The target, a bacterial DUF438 domain-containing protein: MSEFIDNEGRIILPTGSLSVSELVSLLNTIPIEVTFVDAQDTVRYFSQAKDRVFTRTRAIIGRKVQQCHPPASVPLVQKILDDFRSGARDSAAFWITHKQKFVHIEYFALRNEQGGYLGTLEVTQDLTERKKLEGERRLDGP

The starting design, a 71-residue minibinder: MTKEELQRIADKFKRIVDNEGDEAFREFYNSPEGQEFMKSIEEYVKAGELTDDEVLNLLAELFAYSFDFSN

Co-folded model of the target and the binder:
């Protein structure tokens, strides 16, 4: 029996457990778009968030991330990945206006408990409406 | 192409995707002007004449579409 899977097929985590169905729904419900590239620079996963800012297709799964970028940007992509792998850097971010939305894009190096590089997580958020929030608001309303 | 001209083309990429959508953006990327833009940036990068921030600024829309740019 796997030390990471319980008798019910749930993924055992440090603070609890999730079924695969629960994990999929969780990742697709949070209001962010994620893409994961493993330590060998291979694209392994992307979430299917509702109303994605950037279209993704399963065709990218199994490709090297460098093959998914325009040639002129590959040196920058490679430098970021190398910095993450070496530990010189743990994140990188930028933001743009895209189709009249404020889009924030952040990359995170993912590491195991020993500090070993596991890969890179891309997090994309449409922050257009959240930037407009002011004051405090309660859940009860009309 | 000069850095000023590169910025004008980068702004054109943004206007195209904002007003005409993803297909028009991809078509412009594949046009002679779009390809010359990419080649010119590549040459500046090889010469060490653009900082990482300058590359990101010029390629922001293309970098954000980090998939499906091969052929």
């Amino acid at each position: 029996m796997s030390e990471f899977i319980d008798n019910e097929g749930r993924i055992i985590l440090p603070t609890g457990s999730l079924s695969v169905s629960e994990l999929v729904s969780l990742l697709n419900t949070i209001p962010i778009e994620v893409t994961f590239v493993d330590a060998q620079d291979t694209v392994r996963y992307f979430s299917q968030a509702k109303d994605r800012v950037f279209t993704r297709t399963r065709a990218i799964i199994g490709r090297k991330v460098q093959q998914c970028h325009p040639p002129a940007s590959v040196p920058l992509v490679q430098k970021i990945l190398d910095d993450f792998r070496s530990g010189a850097r743990d994140s990188a971010a930028f933001w743009i206006t895209h189709k009249q939305k404020f889009v924030h894009i952040e990359y995170f190096a993912l590491r195991n408990e020993q500090g070993g590089y596991l890969g890179t997580l891309e997090v994309t958020q449409d922050l257009t409406e959240r930037k407009k929030l002011e004051g405090e608001r309660r859940l009860d309303g009309p | 192409m000069t850095k000023e001209e590169l910025q004008r083309i980068a702004d054109k990429f943004k206007r195209i995707v904002d007003n005409e959508g993803d297909e028009a953006f991809r078509e412009f990327y594949n046009s002679p002007e779009g390809q010359e833009f990419m080649k010119s940036i590549e040459e500046y990068v090889k010469a060490g004449e653009l900082t990482d921030d300058e590359v990101l600024n010029l390629l922001a829309e293309l970098f954000a579409y980090s998939f499906d740019f091969s052929n």

The site combines a helical stretch of the target (Pro71 to Ile80), strand residues including Phe94, His98 and Tyr107, and loops bearing Phe54, Pro70 and Lys99. The binder meets it with four helices and a C-terminal tail. Every structure and every effect on binding here is computed, with no experiment behind it. Each variant changes the binder and is compared with the parent sequence, the best design so far.

## Position 38

Suppose we change Met38 to Asp. What happens to binding?

Prediction: binding increases.

Met38, in the binder's third helix, rests on target Pro70 and Ala72. Asp sits against target Pro71 and Ala72 and hydrogen-bonds to the Ala72 backbone, while binder Tyr29 picks up Pro70. Backbone NH groups are often free at the start of a helix, which probably makes this a good place for a carboxylate. Asp38 joins the parent sequence.

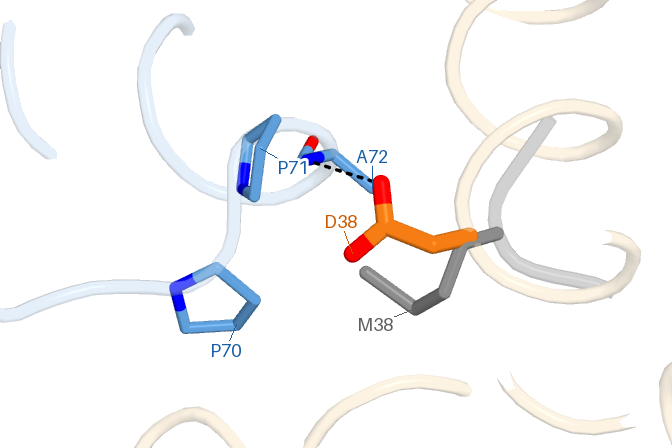
Met38 to Asp beside Pro70, Pro71 and Ala72, with the old side chain gray, the new one orange and target residues blue. In every panel, a dashed line is a polar contact in that particular model; the discussion ignores those that don't recur across predictions.

## Position 65

Does changing Tyr65 to Asn cost us anything in binding?

Prediction: no cost; binding holds.

Tyr65, at the start of the tail, touches target Phe54 and His98, whereas Asn reaches only Phe54. Binder Ala64 and Ser66 gain contacts with target Phe94 and His69, respectively, perhaps offsetting losses here and elsewhere. The parent keeps Tyr65.

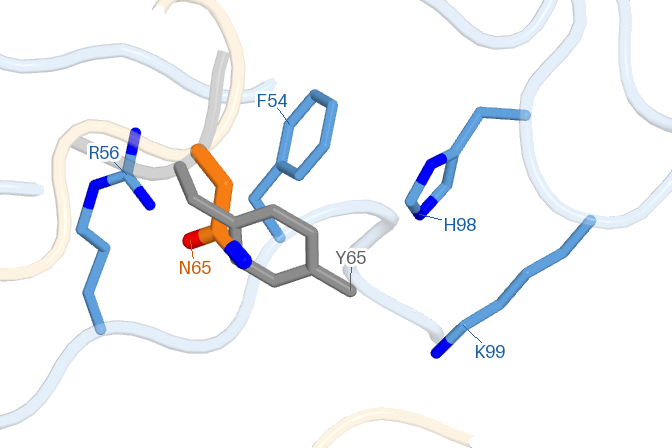
Tyr65 to Asn, with target Phe54, Arg56, His98 and Lys99.

## Positions 68 and 70

Does binding rise after changing Asp68 to Glu and Ser70 to Leu?

Prediction: yes, it rises.

Both original tail residues only graze the target. The longer Glu68 lies against target Ala59, Ile60 and Arg63, forming a salt bridge with the arginine. Leu70 supplies a hydrophobic contact with target Pro70, and binder Phe67 settles onto target Cys68, His69 and Pro70. Better anchoring of the tail is a likely explanation, though we cannot divide the credit. Both substitutions are carried forward.

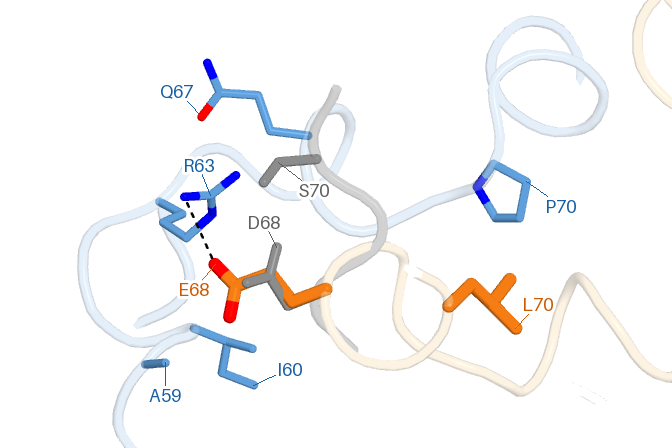
Asp68 to Glu and Ser70 to Leu, with target Ala59, Ile60, Arg63, Gln67 and Pro70.

## Position 65 with the altered tail

What happens to binding if we now change Tyr65 to Asn?

Prediction: binding stays put.

Asn again keeps target Phe54 and gives up His98. Binder Ser66 gains a hydrogen bond to target His69, but binder Phe67 loses its backbone hydrogen bond to target Cys68. The tail seems to trade one attachment for another, and the parent is unchanged.

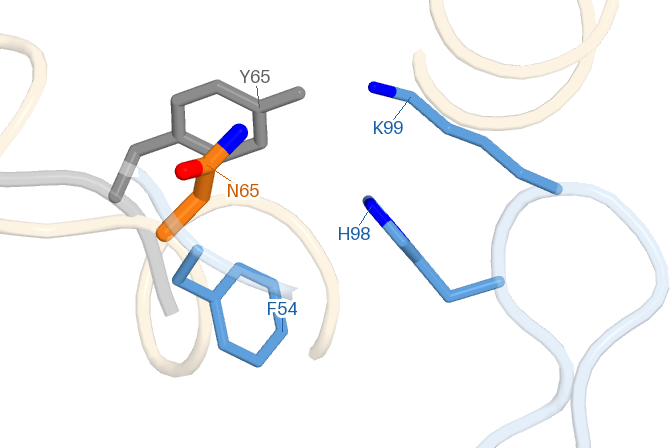
Tyr65 to Asn, with target Phe54, His98 and Lys99.

## Positions 18, 42 and 71

Is there a cost to changing Asp18 to Asn, Glu42 to Gln and Asn71 to Gln?

Prediction: no, the variant gains binding.

In the first helix, Asn18 preserves the hydrogen bond to the backbone of target Lys99. In the third, Gln42 preserves contact with target Pro71 and Ala72. The binder's last residue makes no lasting contact in either form. Elsewhere, binder Val55 gains target Leu76 and binder Leu62 loses target Pro70. Removing two negative charges may help, but the contacts offer no clear explanation. All three substitutions enter the parent.

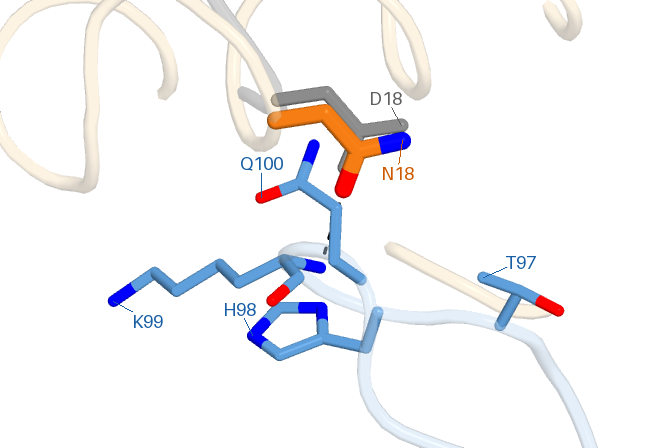
Asp18 to Asn, with target Thr97, His98, Lys99 and Gln100.

## Position 61

Does binding rise when we change Glu61 to Tyr?

Prediction: no, it stays about flat.

Glu61, in the fourth helix, hydrogen-bonds to target His98. Tyr instead lies along target Ile96 and Thr97 and bonds to the Thr97 backbone, while binder Lys14 loses its own bond to that backbone. The new interactions apparently just replace the old ones. Glu61 stays.

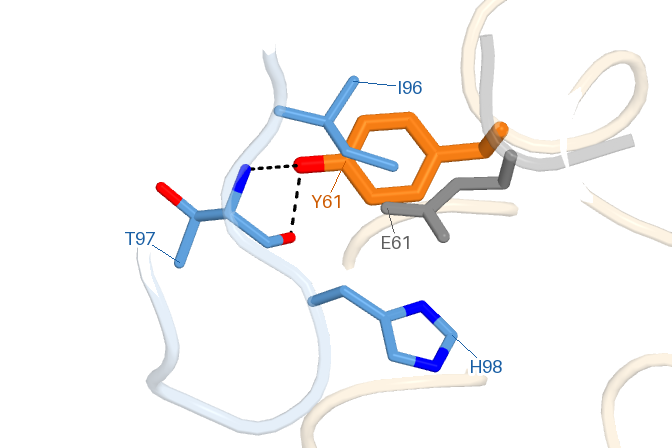
Glu61 to Tyr, with target Ile96, Thr97 and His98.

## Positions 19, 38 and 67

Suppose we change Asn19 to Glu, Asp38 to Gly and Phe67 to Gly. How does binding respond?

Prediction: binding decreases sharply.

The binder adopts a different pose. Position 19 has no stable contact before or after. Gly38 loses the hydrogen bond to target Ala72, and Gly67 abandons the target's Cys68 to Pro71 stretch, merely brushing Thr55 and Arg56. Glycine removes side-chain contacts and loosens the backbone, so either glycine could be responsible. The variant is dropped.

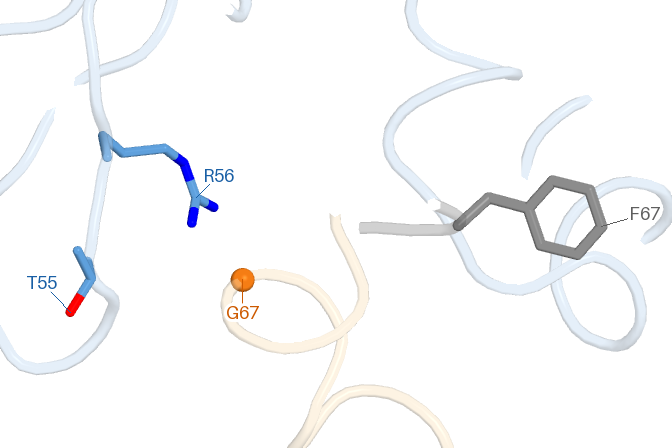
Phe67 to Gly near target Thr55 and Arg56, with the old binder laid onto the new pose.

## Position 66

Does changing Ser66 to Asn cost any binding?

Prediction: no, binding holds.

Both small polar residues only skim target Thr55, Arg56, Ile60 and Cys68. This tail position seems to contribute little in either form, and Ser66 remains.

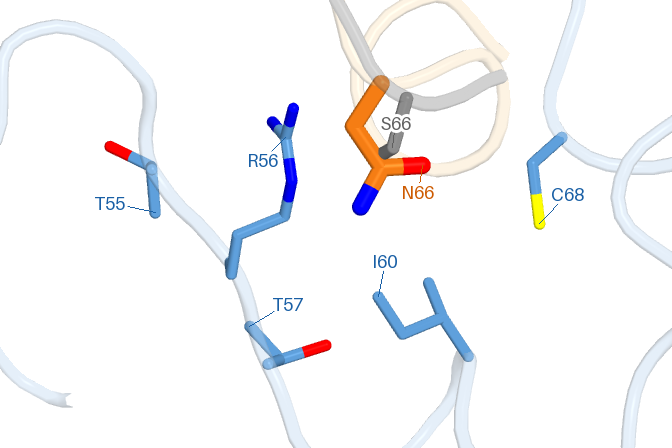
Ser66 to Asn, with target Thr55, Arg56, Thr57, Ile60 and Cys68.

## Position 38 revisited

Will binding rise if we change Asp38 to Leu?

Prediction: no, it falls steeply.

Leu still touches target Pro71 and Ala72, but its side chain cannot hydrogen-bond. The pose shifts, and binder Lys14 and Val17 lose their hold on target Thr97 to Lys99. Met lacked the Ala72 bond too and still allowed those first-helix contacts with Thr97 and His98, so leucine's branched shape may add to the trouble. Asp38 is retained.

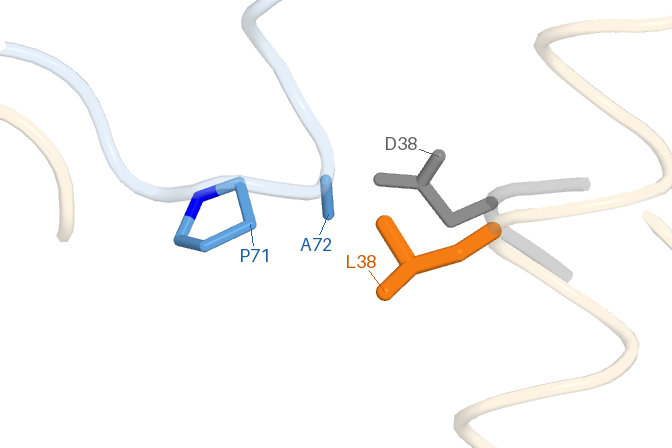
Asp38 to Leu beside target Pro71 and Ala72, with the old binder laid onto the new pose.

## Position 52

What happens to binding when we change Asp52 to Met?

Prediction: binding is about the same.

Asp52, in the fourth helix, touches target Leu76 and Lys79 and forms a salt bridge with the lysine. Met keeps both contacts without the charge pairing. Perhaps the bridge is worth little, or nonpolar contact compensates. The parent keeps Asp52.

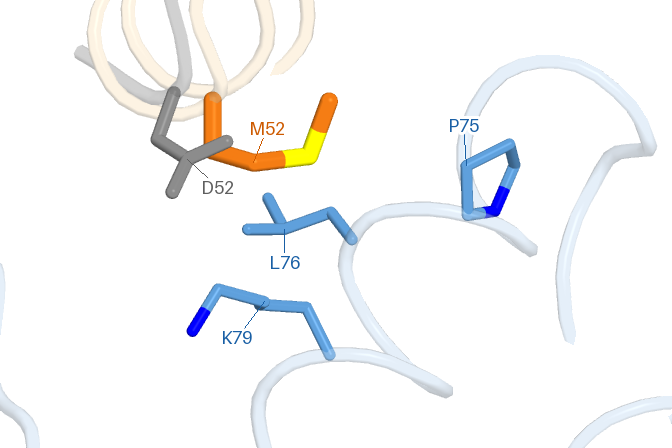
Asp52 to Met, with target Pro75, Leu76 and Lys79.

## Positions 61 and 65

Do we pay anything for changing Glu61 to Tyr and Tyr65 to Asn together?

Prediction: yes, a great deal of binding is lost.

In the parent, both residues engage target His98. Neither replacement holds a steady contact, the pose shifts, and binder Val17 also leaves His98. Each substitution was tolerated alone, which suggests that the binder can spare one of these His98 contacts but not both. The pair is discarded.

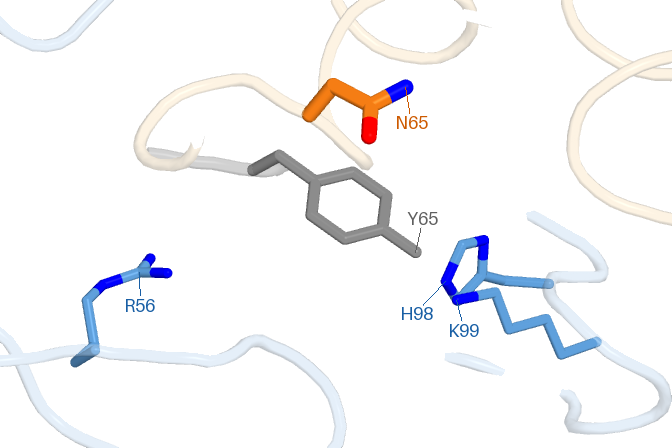
Tyr65 to Asn in the double variant, with target Arg56, His98 and Lys99.

## Positions 41, 42 and 56

Does binding rise after changing Ile41 to Val, Gln42 to Lys and Leu56 to Ile?

Prediction: no, it stays level.

Val41 still meets target Ala72, Lys42 keeps target Pro71 but loses Ala72, and Ile56, in the fourth helix, still covers target Leu76 and Phe94. The two conservative hydrophobic swaps preserve their contacts, and gains and losses elsewhere seem to balance. None is adopted.

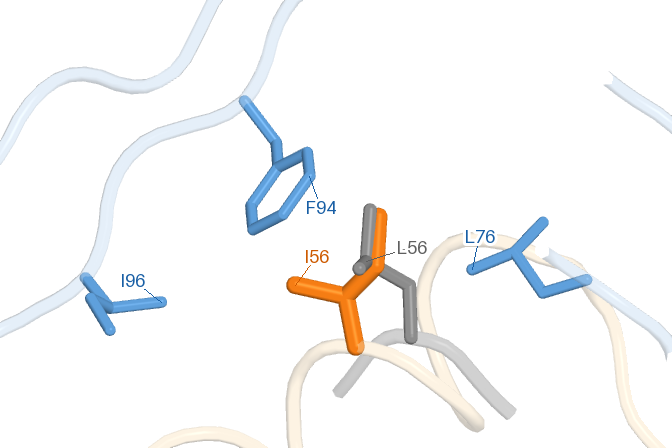
Leu56 to Ile, with target Leu76, Phe94 and Ile96.

## Position 67

Suppose we change Phe67 to Leu. What does binding do?

Prediction: binding hardly moves.

Leu preserves the backbone hydrogen bond to target Cys68 and the contacts with Cys68 and His69, although it no longer reaches Pro70 or Pro71. An aromatic ring therefore seems optional here. Phe67 stays in the parent.

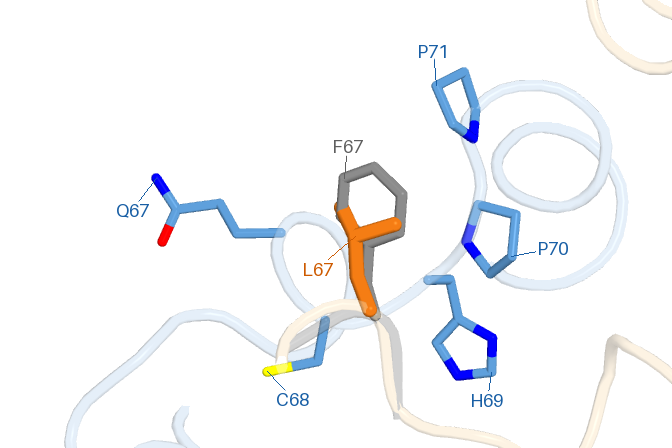
Phe67 to Leu, with target Gln67, Cys68, His69, Pro70 and Pro71.

## Positions 56, 67 and 68

Does changing Leu56 to Arg, Phe67 to Tyr and Glu68 to His cost us binding?

Prediction: yes, the loss is large.

The variant cannot be placed reliably on the target, so its contacts are unknown. Arg brings a charge to a position that faced hydrophobic target Leu76 and Phe94. Tyr adds a hydroxyl to a ring that lay along target Cys68 to Pro71, and His removes the acid that paired with target Arg63. Any of these could matter, and none is kept.

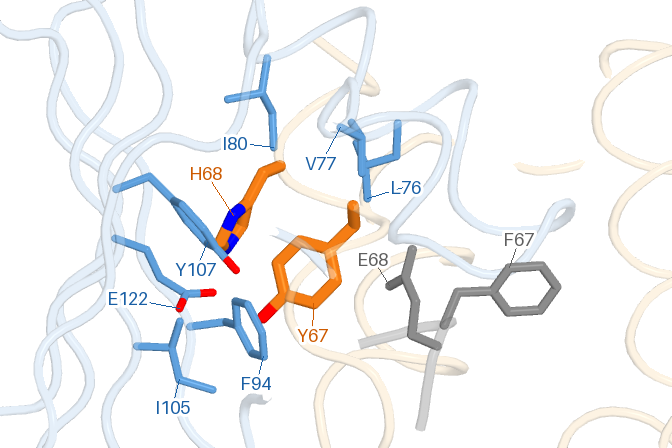
Phe67 to Tyr and Glu68 to His, with the variant laid onto the earlier design's pose and target residues including Leu76, Phe94 and Tyr107.

## Position 65 in the current parent

With Asn18, Gln42 and Gln71 in place, does binding rise after changing Tyr65 to Asn alone?

Prediction: yes, it rises.

Here Tyr65 touches only target His98, and Asn touches target Phe54 instead. Binder Glu61 remains to hold His98. These contacts do not explain why a previously neutral substitution now helps; its effect appears to depend on the surrounding sequence. Asn65 is carried forward.

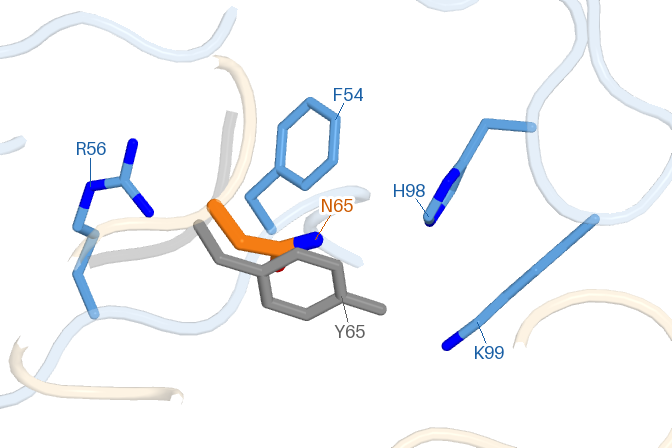
Tyr65 to Asn, with target Phe54, Arg56, His98 and Lys99.

## Position 55

What happens to binding if we change Val55 to Gln?

Prediction: binding is essentially unchanged.

Val55, in the fourth helix, lightly touches target Ala72 and Leu76, and Gln is just as marginal beside Pro75 and Leu76. Binder Leu59 and Phe63 lose contact with target Ser73, at no evident cost. Val55 remains.

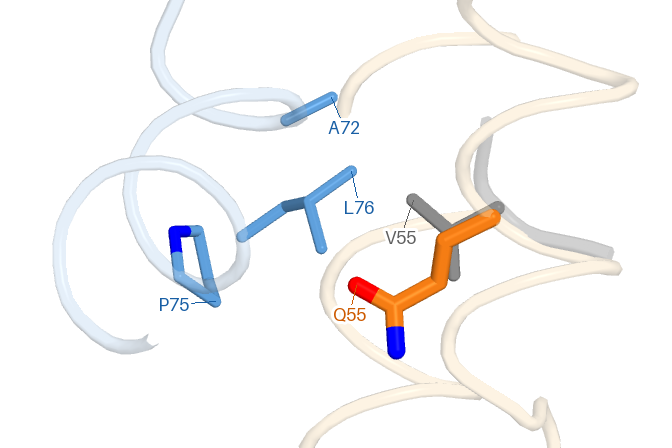
Val55 to Gln, with target Ala72, Pro75 and Leu76.

## What the target wants

The best design overall: MTKEELQRIADKFKRIVNNEGDEAFREFYNSPEGQEFDKSIQEYVKAGELTDDEVLNLLAELFANSFEFLQ

It carries Asn18, Asp38, Gln42, Asn65, Glu68, Leu70 and Gln71. Its modelled interface is confident, and it is predicted to bind far better than the starting design.

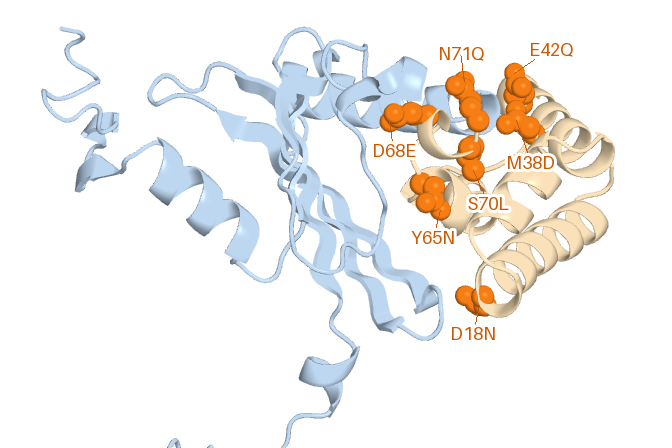
The final complex, with the target pale blue, the binder pale orange and side chains that differ from the start as orange spheres.

The predictions favor a hydrophobic center with polar anchors around it. Binder Leu56 and Leu59 cover target Leu76, Phe94, Ala72 and Ser73, while binder Phe63 nestles among target His69, Val77, Phe94 and Tyr107. Positions 59 and 63 were never varied, so their importance is inferred from contacts alone.

The clearest preference is at binder position 38, where Asp, a short hydrogen-bond acceptor facing the backbone of target Ala72, outperforms Met and Leu. Around target Thr97 to Lys99, the favored design keeps hydrogen bonds from binder Lys14, Asn18 and Glu61, plus a salt bridge from Asp22. In the tail, the predictions favor Phe or Leu at 67, Glu68 together with Leu70 and, in this sequence, Asn65. Positions 52, 55 and 66 tolerate the alternatives tried.

The predictions argue against Leu at 38 and against replacing Glu61 and Tyr65 together, which strips contacts from target His98. Glycine at 38 and 67 and Arg at 56 also deserve caution, although their large predicted losses come only from variants with several substitutions.